A tryptophan on a long helix sits amid the surface we are aiming at, on a GSKIP domain-containing protein from Pichia. Leucines and acidic residues follow it along that helix, and a three-helix minibinder of 75 residues lies against them. Every structure and binding effect here is computed, not measured.

Our target: MSEVFCLKEYQFIVDNYTKLKYLEPLITKIELVKSDHSSSHLKVTWIEQVSERVFVDHEGWYVNPSEKYPTFEALAMKRSGGYHVKWGEALTERLNELDQLESD

Our starting binder: DDEELEELIEEVLRIIKREYRRLKKKGAGPEAFADAYLKIVQKKAADYIKKKKVSEEEAREITRKVIFGVLEKLQ

A model of the two together, with the target as the first chain:
Amino acid sequence: MSEVFCLKEYQFIVDNYTKLKYLEPLITKIELVKSDHSSSHLKVTWIEQVSERVFVDHEGWYVNPSEKYPTFEALAMKRSGGYHVKWGEALTERLNELDQLESD
Amino acid sequence: DDEELEELIEEVLRIIKREYRRLKKKGAGPEAFADAYLKIVQKKAADYIKKKKVSEEEAREITRKVIFGVLEKLQ
């Protein structure tokens, strides 16, 4: 996967988790770290206040290259229990609201 | 094309709503809903990508479009 494409993937994550209200509280901080001499990555601070370097390649998203996930969200759910819970809470809250609107 | 992708997103949303009702009846916790969402989206995106025979980069773009396309429908 080209460096340009990896940077696009990283920027997409930064944009969504910085701009979207329902995603913003799931993660304390996300930064794109560009490097001319090594692999660029995301520096992610989970709500548990632990920071990790997150990468993407053709096989997926990872912190540990021996354990790759198909999506950033799948990785985040494994790395942060708080992310996992809050994602599910936000999802069910919205689905419950839709059920109420669709009632007779 | 974009019409096919939109139809996929709508199909995925219907499946997610059905699974939500099933898990709610079982008293499932929030992690189970998150797991179900990702499992459904990843499976459906993968099936679509296989039919399209696209590059790895295109496959990754399609996957994120499905994930966030469904989230947009939920907003």

Each trial mutates the best binder so far, which we call the parent sequence.

We begin with R60Y/T63S, in the binder's third helix. R60 touches target M1 and F5 and hydrogen-bonds to the backbone of H58 and P70, while T63 grazes target T71. Predicted affinity holds steady, so the parent sequence stays. Y60 adds target E9 and V56 and bonds to the backbone of D57 and G60 instead, while S63 makes no lasting contact. The trade may simply be even.

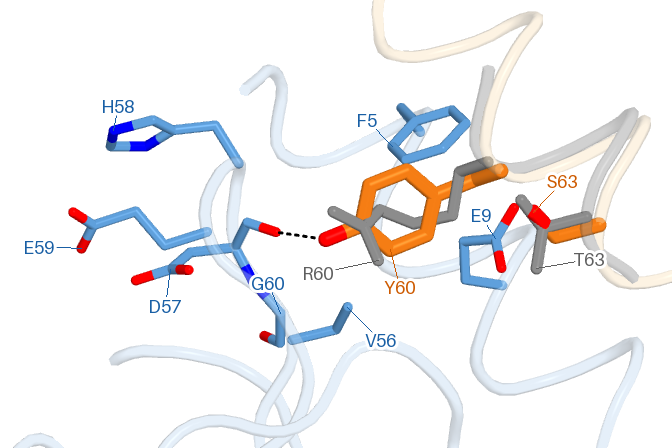
R60Y/T63S near target F5, E9, D57 and G60, with old side chains gray, new ones orange and target residues blue. Here and below, any dashes link polar atoms that lie close in one sampled model; a bond that most other predictions lack is treated as absent in the text.

L38M, in the second helix, alters a leucine resting against target E73, A74 and M77. It is expected neither to help nor to hurt, and is set aside. Methionine exchanges target A74 for T71, probably filling the space comparably.

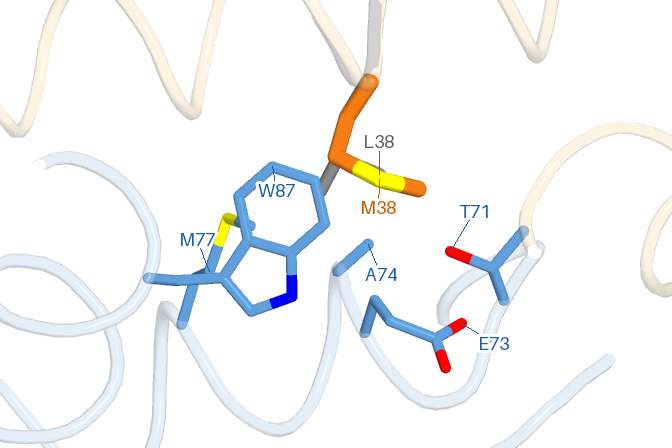
L38M beside target T71, E73, A74 and M77.

One turn back, A34P replaces an alanine touching target M77 and W87. Predicted affinity rises, and P34 joins the parent sequence. Proline keeps both contacts and adds target H84, G88 and L91, although binder P30 and E31 lose some packing. Its ring likely fills the space better, and proline is often tolerated near a helix's start.

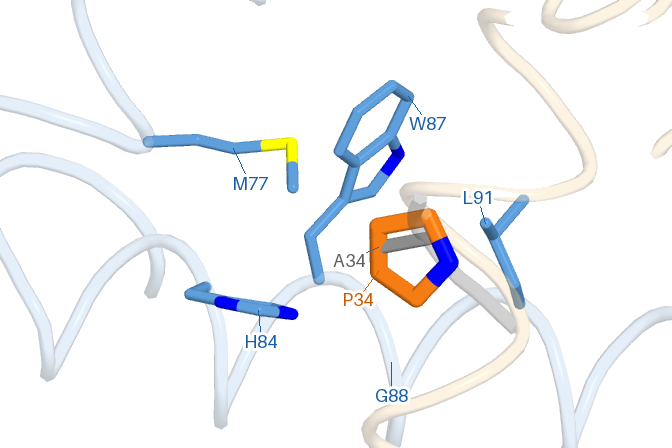
A34P among target M77, H84, W87, G88 and L91.

E57V changes a third-helix glutamate lying against target F5. Predicted affinity is about the same, and E57 stays. Valine also reaches target M1, but a contact at the tip of a chain may be worth little.

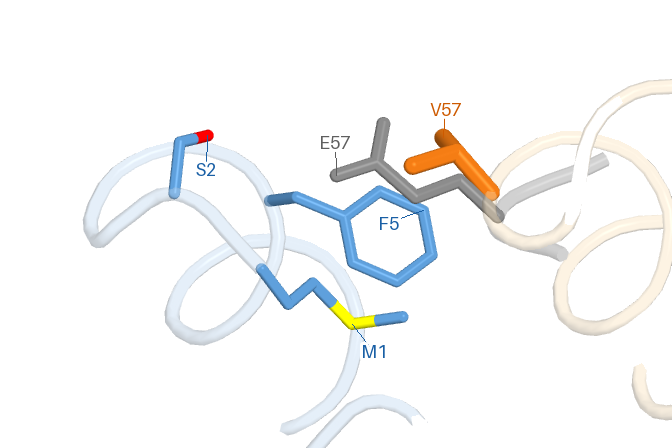
E57V near target M1, S2 and F5.

Next comes Y20K/E72Q. In the first helix, Y20 covers target T92, L95 and N96; in the third, E72 forms a salt bridge with target K19 and touches L20. The predicted loss is large, and both are dropped. K20 keeps target L95, bonds to N96 and pairs with D99, but leaves T92, while Q72 loses the salt bridge. Lost aromatic packing, lost charge pairing or both could be responsible.

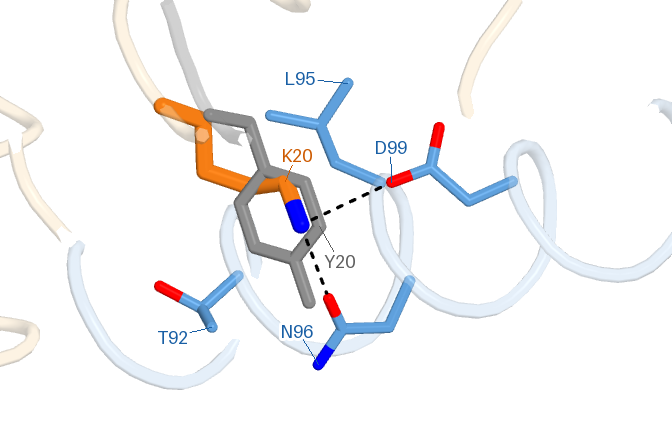
Y20K against target T92, L95, N96 and D99.

E72W alone replaces that same partner of target K19 and L20. No real change in affinity is expected, and E72 remains. Tryptophan lies against both and hydrogen-bonds to target N16, perhaps making up for the salt bridge.

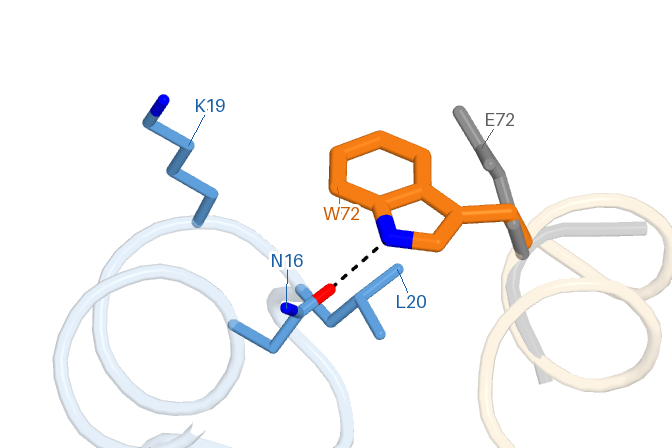
E72W beside target N16, K19 and L20.

P30Y, early in the second helix, replaces a proline touching target G88. Predicted affinity stays level, so we keep proline. Tyrosine extends to target E89 and T92, added contact that brings no evident benefit.

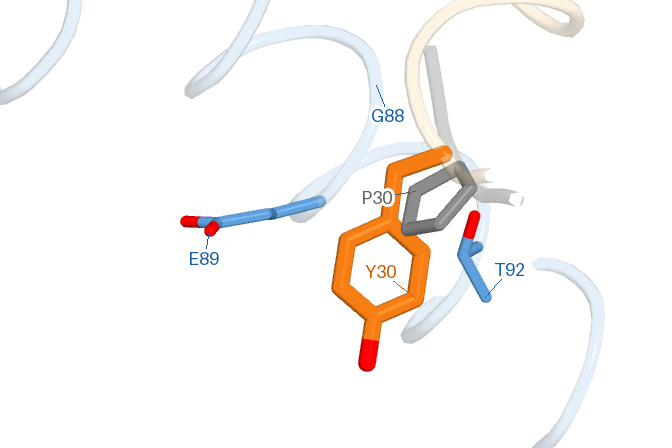
P30Y over target G88, E89 and T92.

Y20H/E31Q changes the tyrosine on target T92, L95 and N96, along with a second-helix glutamate that makes a backbone hydrogen bond with target H84. This design is expected to be a weaker binder and is discarded. H20 retains all three neighbours, and Q31 keeps its bond and adds target V85. The contacts offer little explanation, though the smaller, more polar ring may matter.

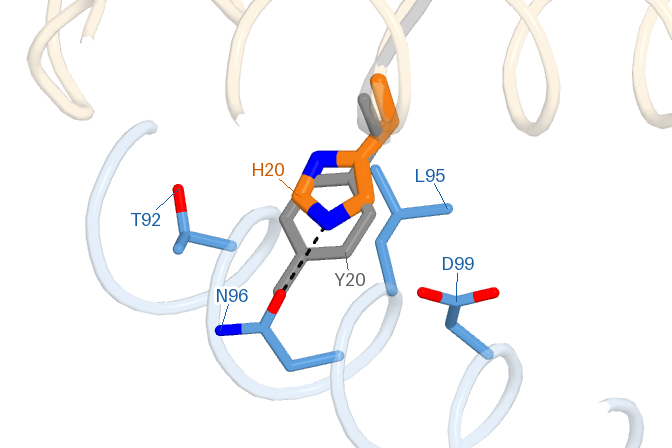
Y20H near target T92, L95 and N96.

P30H returns to the proline on target G88. The prediction is neutral, and the parent sequence stands. Histidine reaches target E89 and hydrogen-bonds to T92, a bond that may only replace one with water.

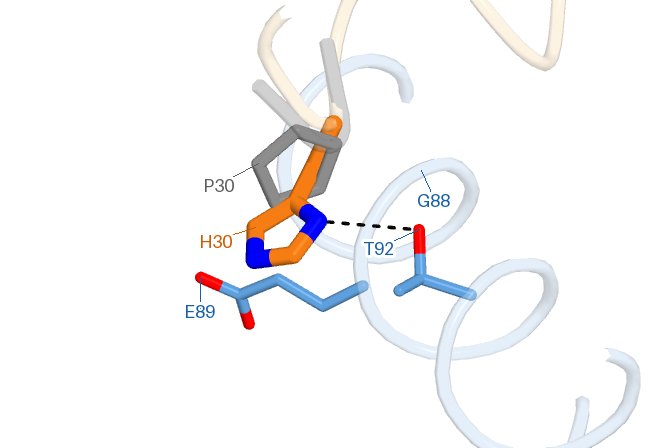
P30H beside target G88, E89 and T92.

L74Q sits at the end of the third helix, where leucine meets target L95 and makes a backbone hydrogen bond with R94. Predicted affinity falls sharply, so L74 stays. Glutamine loses both interactions and only brushes target R94, suggesting that a polar amide cannot hold this nonpolar patch.

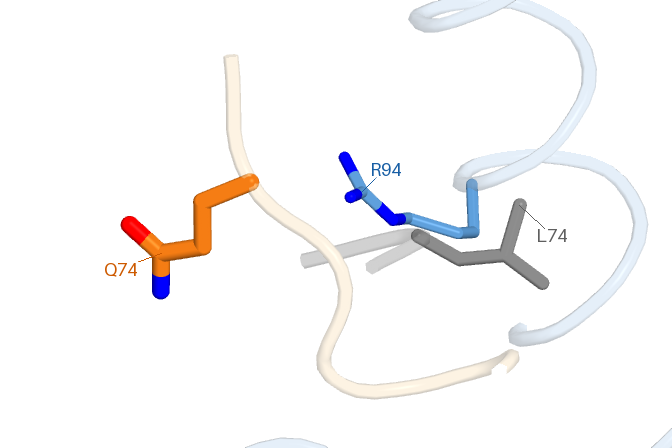
L74Q near target R94, with the old binder overlaid on the new pose.

Now consider K24E/R64Q. K24, in the first helix, hydrogen-bonds to target N96; R64, in the third, pairs with target E9 and touches F12. The combination is expected to enhance affinity, and both enter the parent sequence. E24 all but leaves target N96. Q64 keeps target F12, adds T71, and bonds to E73 and the backbone of F72, while binder E61 gains a salt bridge with target K8. These bonds may explain the gain, though this trial cannot separate the mutations.

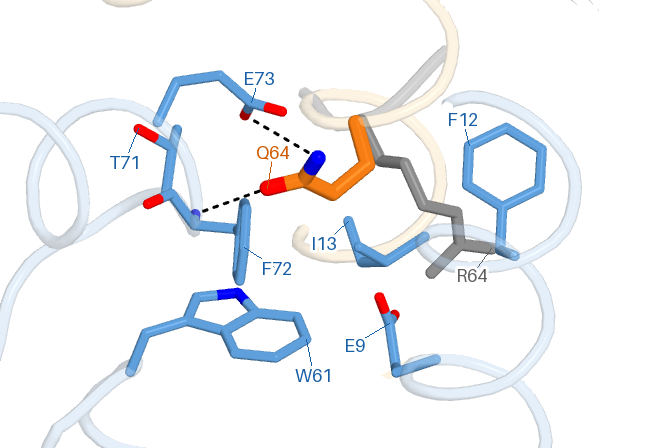
R64Q among target E9, F12, T71, F72 and E73.

Q64R keeps E24 but restores arginine in place of the glutamine bonded to target F72 and E73. It is expected to hurt, and Q64 stays. Arginine pairs with target E73, bonds to N16 and touches F12 and I13, but misses T71 and F72. So glutamine itself contributes here, probably because its shorter amide fits against the target backbone.

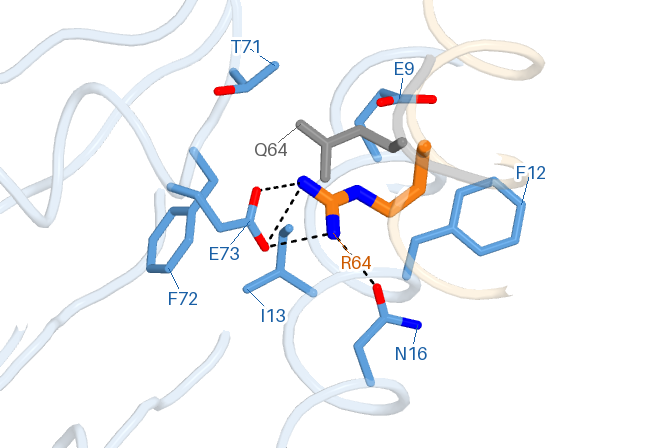
Q64R among target F12, I13, N16, F72 and E73.

L74Y revisits the leucine at target R94 and L95. This is expected to be a much weaker binder, and we leave it behind. Tyrosine moves to target L98 and gives up both original interactions. Taken with glutamine, this suggests that leucine's shape matters as well as its nonpolar character.

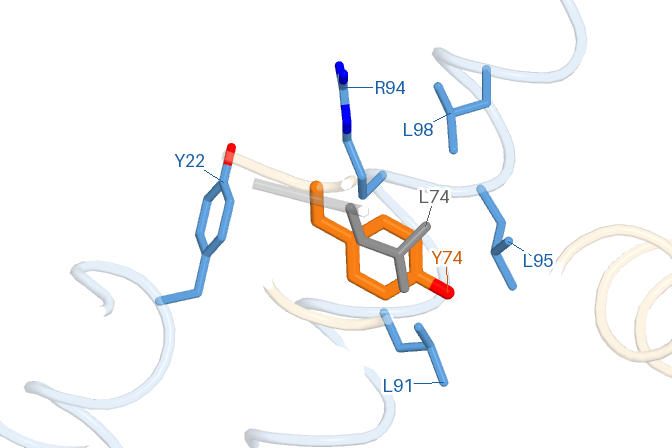
L74Y near target R94, L95 and L98.

E56W/E72K changes two third-helix glutamates, one grazing target H58 and the other paired with target K19. The mutations are expected to reduce affinity greatly, and neither is kept. W56 settles against target H58, K72 puts a positive charge beside target K19, and binder Q64 loses its hydrogen bonds. Repulsion is a plausible cause, but the tryptophan may share the blame.

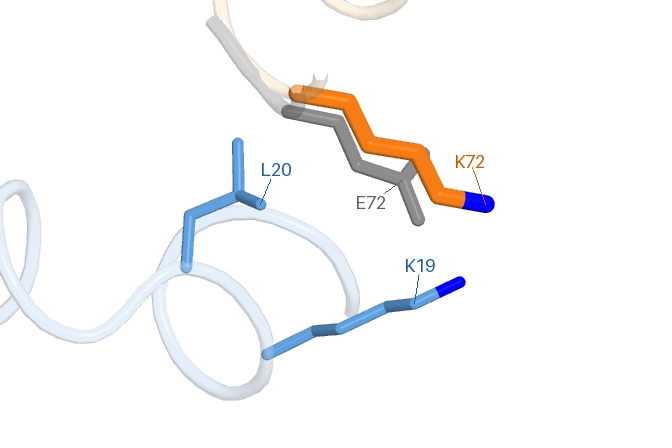
E72K beside target K19 and L20.

In K17R/A59G, the first-helix lysine pairs with target E102, while the third-helix alanine has no lasting target contact. Predicted affinity hardly moves, and the parent sequence stands. R17 adds target L98 and a salt bridge with D99, and G59 stays clear of the target. Glycine's tendency to loosen helices could be masking a benefit.

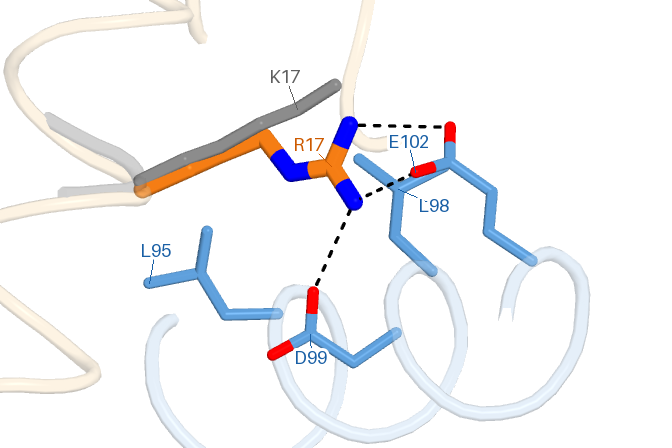
K17R near target L98, D99 and E102.

Y37F removes the hydroxyl from a second-helix ring lying on target W87 and L91. There is no predicted gain or loss, and Y37 remains. Phenylalanine keeps both contacts, so the ring seems to do the work.

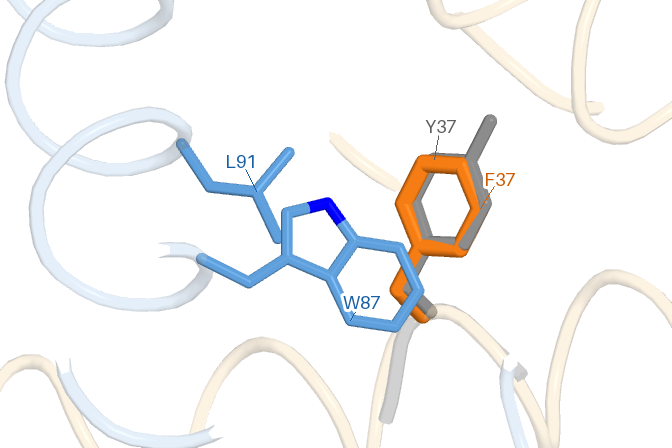
Y37F against target W87 and L91.

K17R by itself changes the partner of target E102. Predicted affinity is again level, and lysine stays. Arginine makes the same additions at target L98 and D99, so glycine was probably hiding nothing. Salt bridges exposed to water often add little.

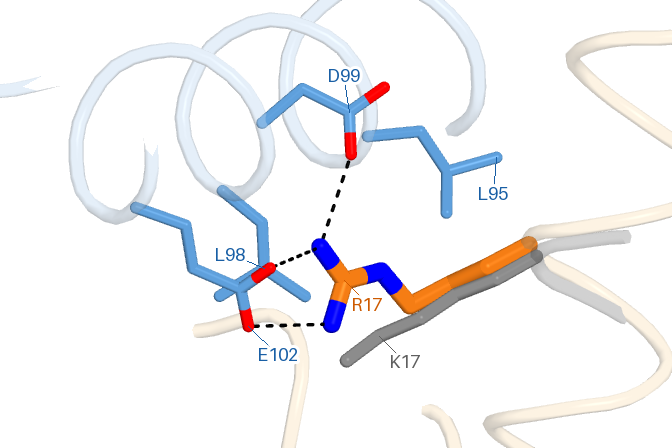
K17R alongside target L95, L98, D99 and E102.

Y37F/L71Q combines the ring change over target W87 and L91 with one at a third-helix leucine, which touches target W87 and makes a backbone hydrogen bond with Y22. Expected affinity is much the same, and neither is adopted. Both residues keep their contacts and Q71 adds target L23, so glutamine's methylene groups may supply enough packing here.

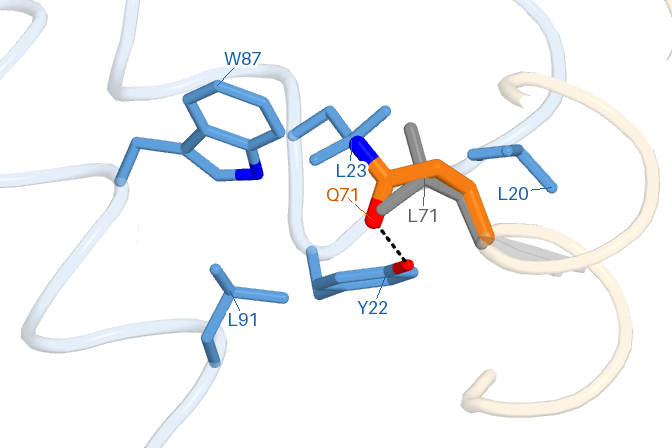
L71Q among target Y22, L23 and W87.

The best design overall carries K24E/A34P/R64Q and is expected to be a much stronger binder than the start.

Its sequence: DDEELEELIEEVLRIIKREYRRLEKKGAGPEAFPDAYLKIVQKKAADYIKKKKVSEEEAREITQKVIFGVLEKLQ

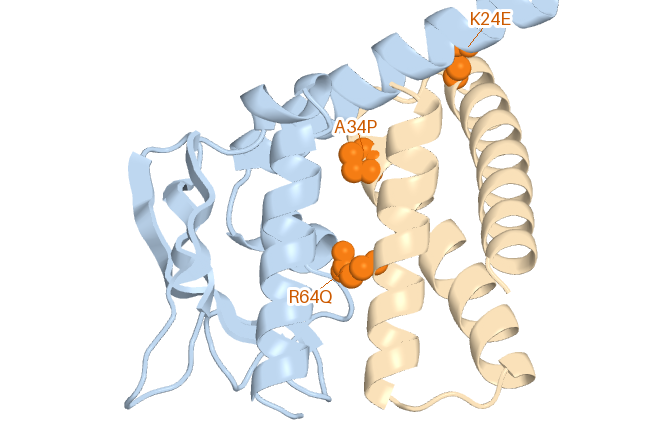
The final complex, with the target pale blue, the binder pale orange and the side chains of K24E/A34P/R64Q as orange spheres.

So what does this target want? The predictions favor a compact proline at binder position 34, nestled against target W87, and glutamine over arginine at 64, bonding to target F72 and E73. They favor leucine at 74 against target L95, where both glutamine and tyrosine bring large predicted losses. Either tested ring serves at 37, and the substitutions tried at 17, 30, 38, 57, 60 and 71 make little difference, even when they add contacts.

Less certainly, because the evidence comes from paired mutations, the predictions favor keeping tyrosine at binder position 20 and avoiding a positive charge at 72, beside target K19.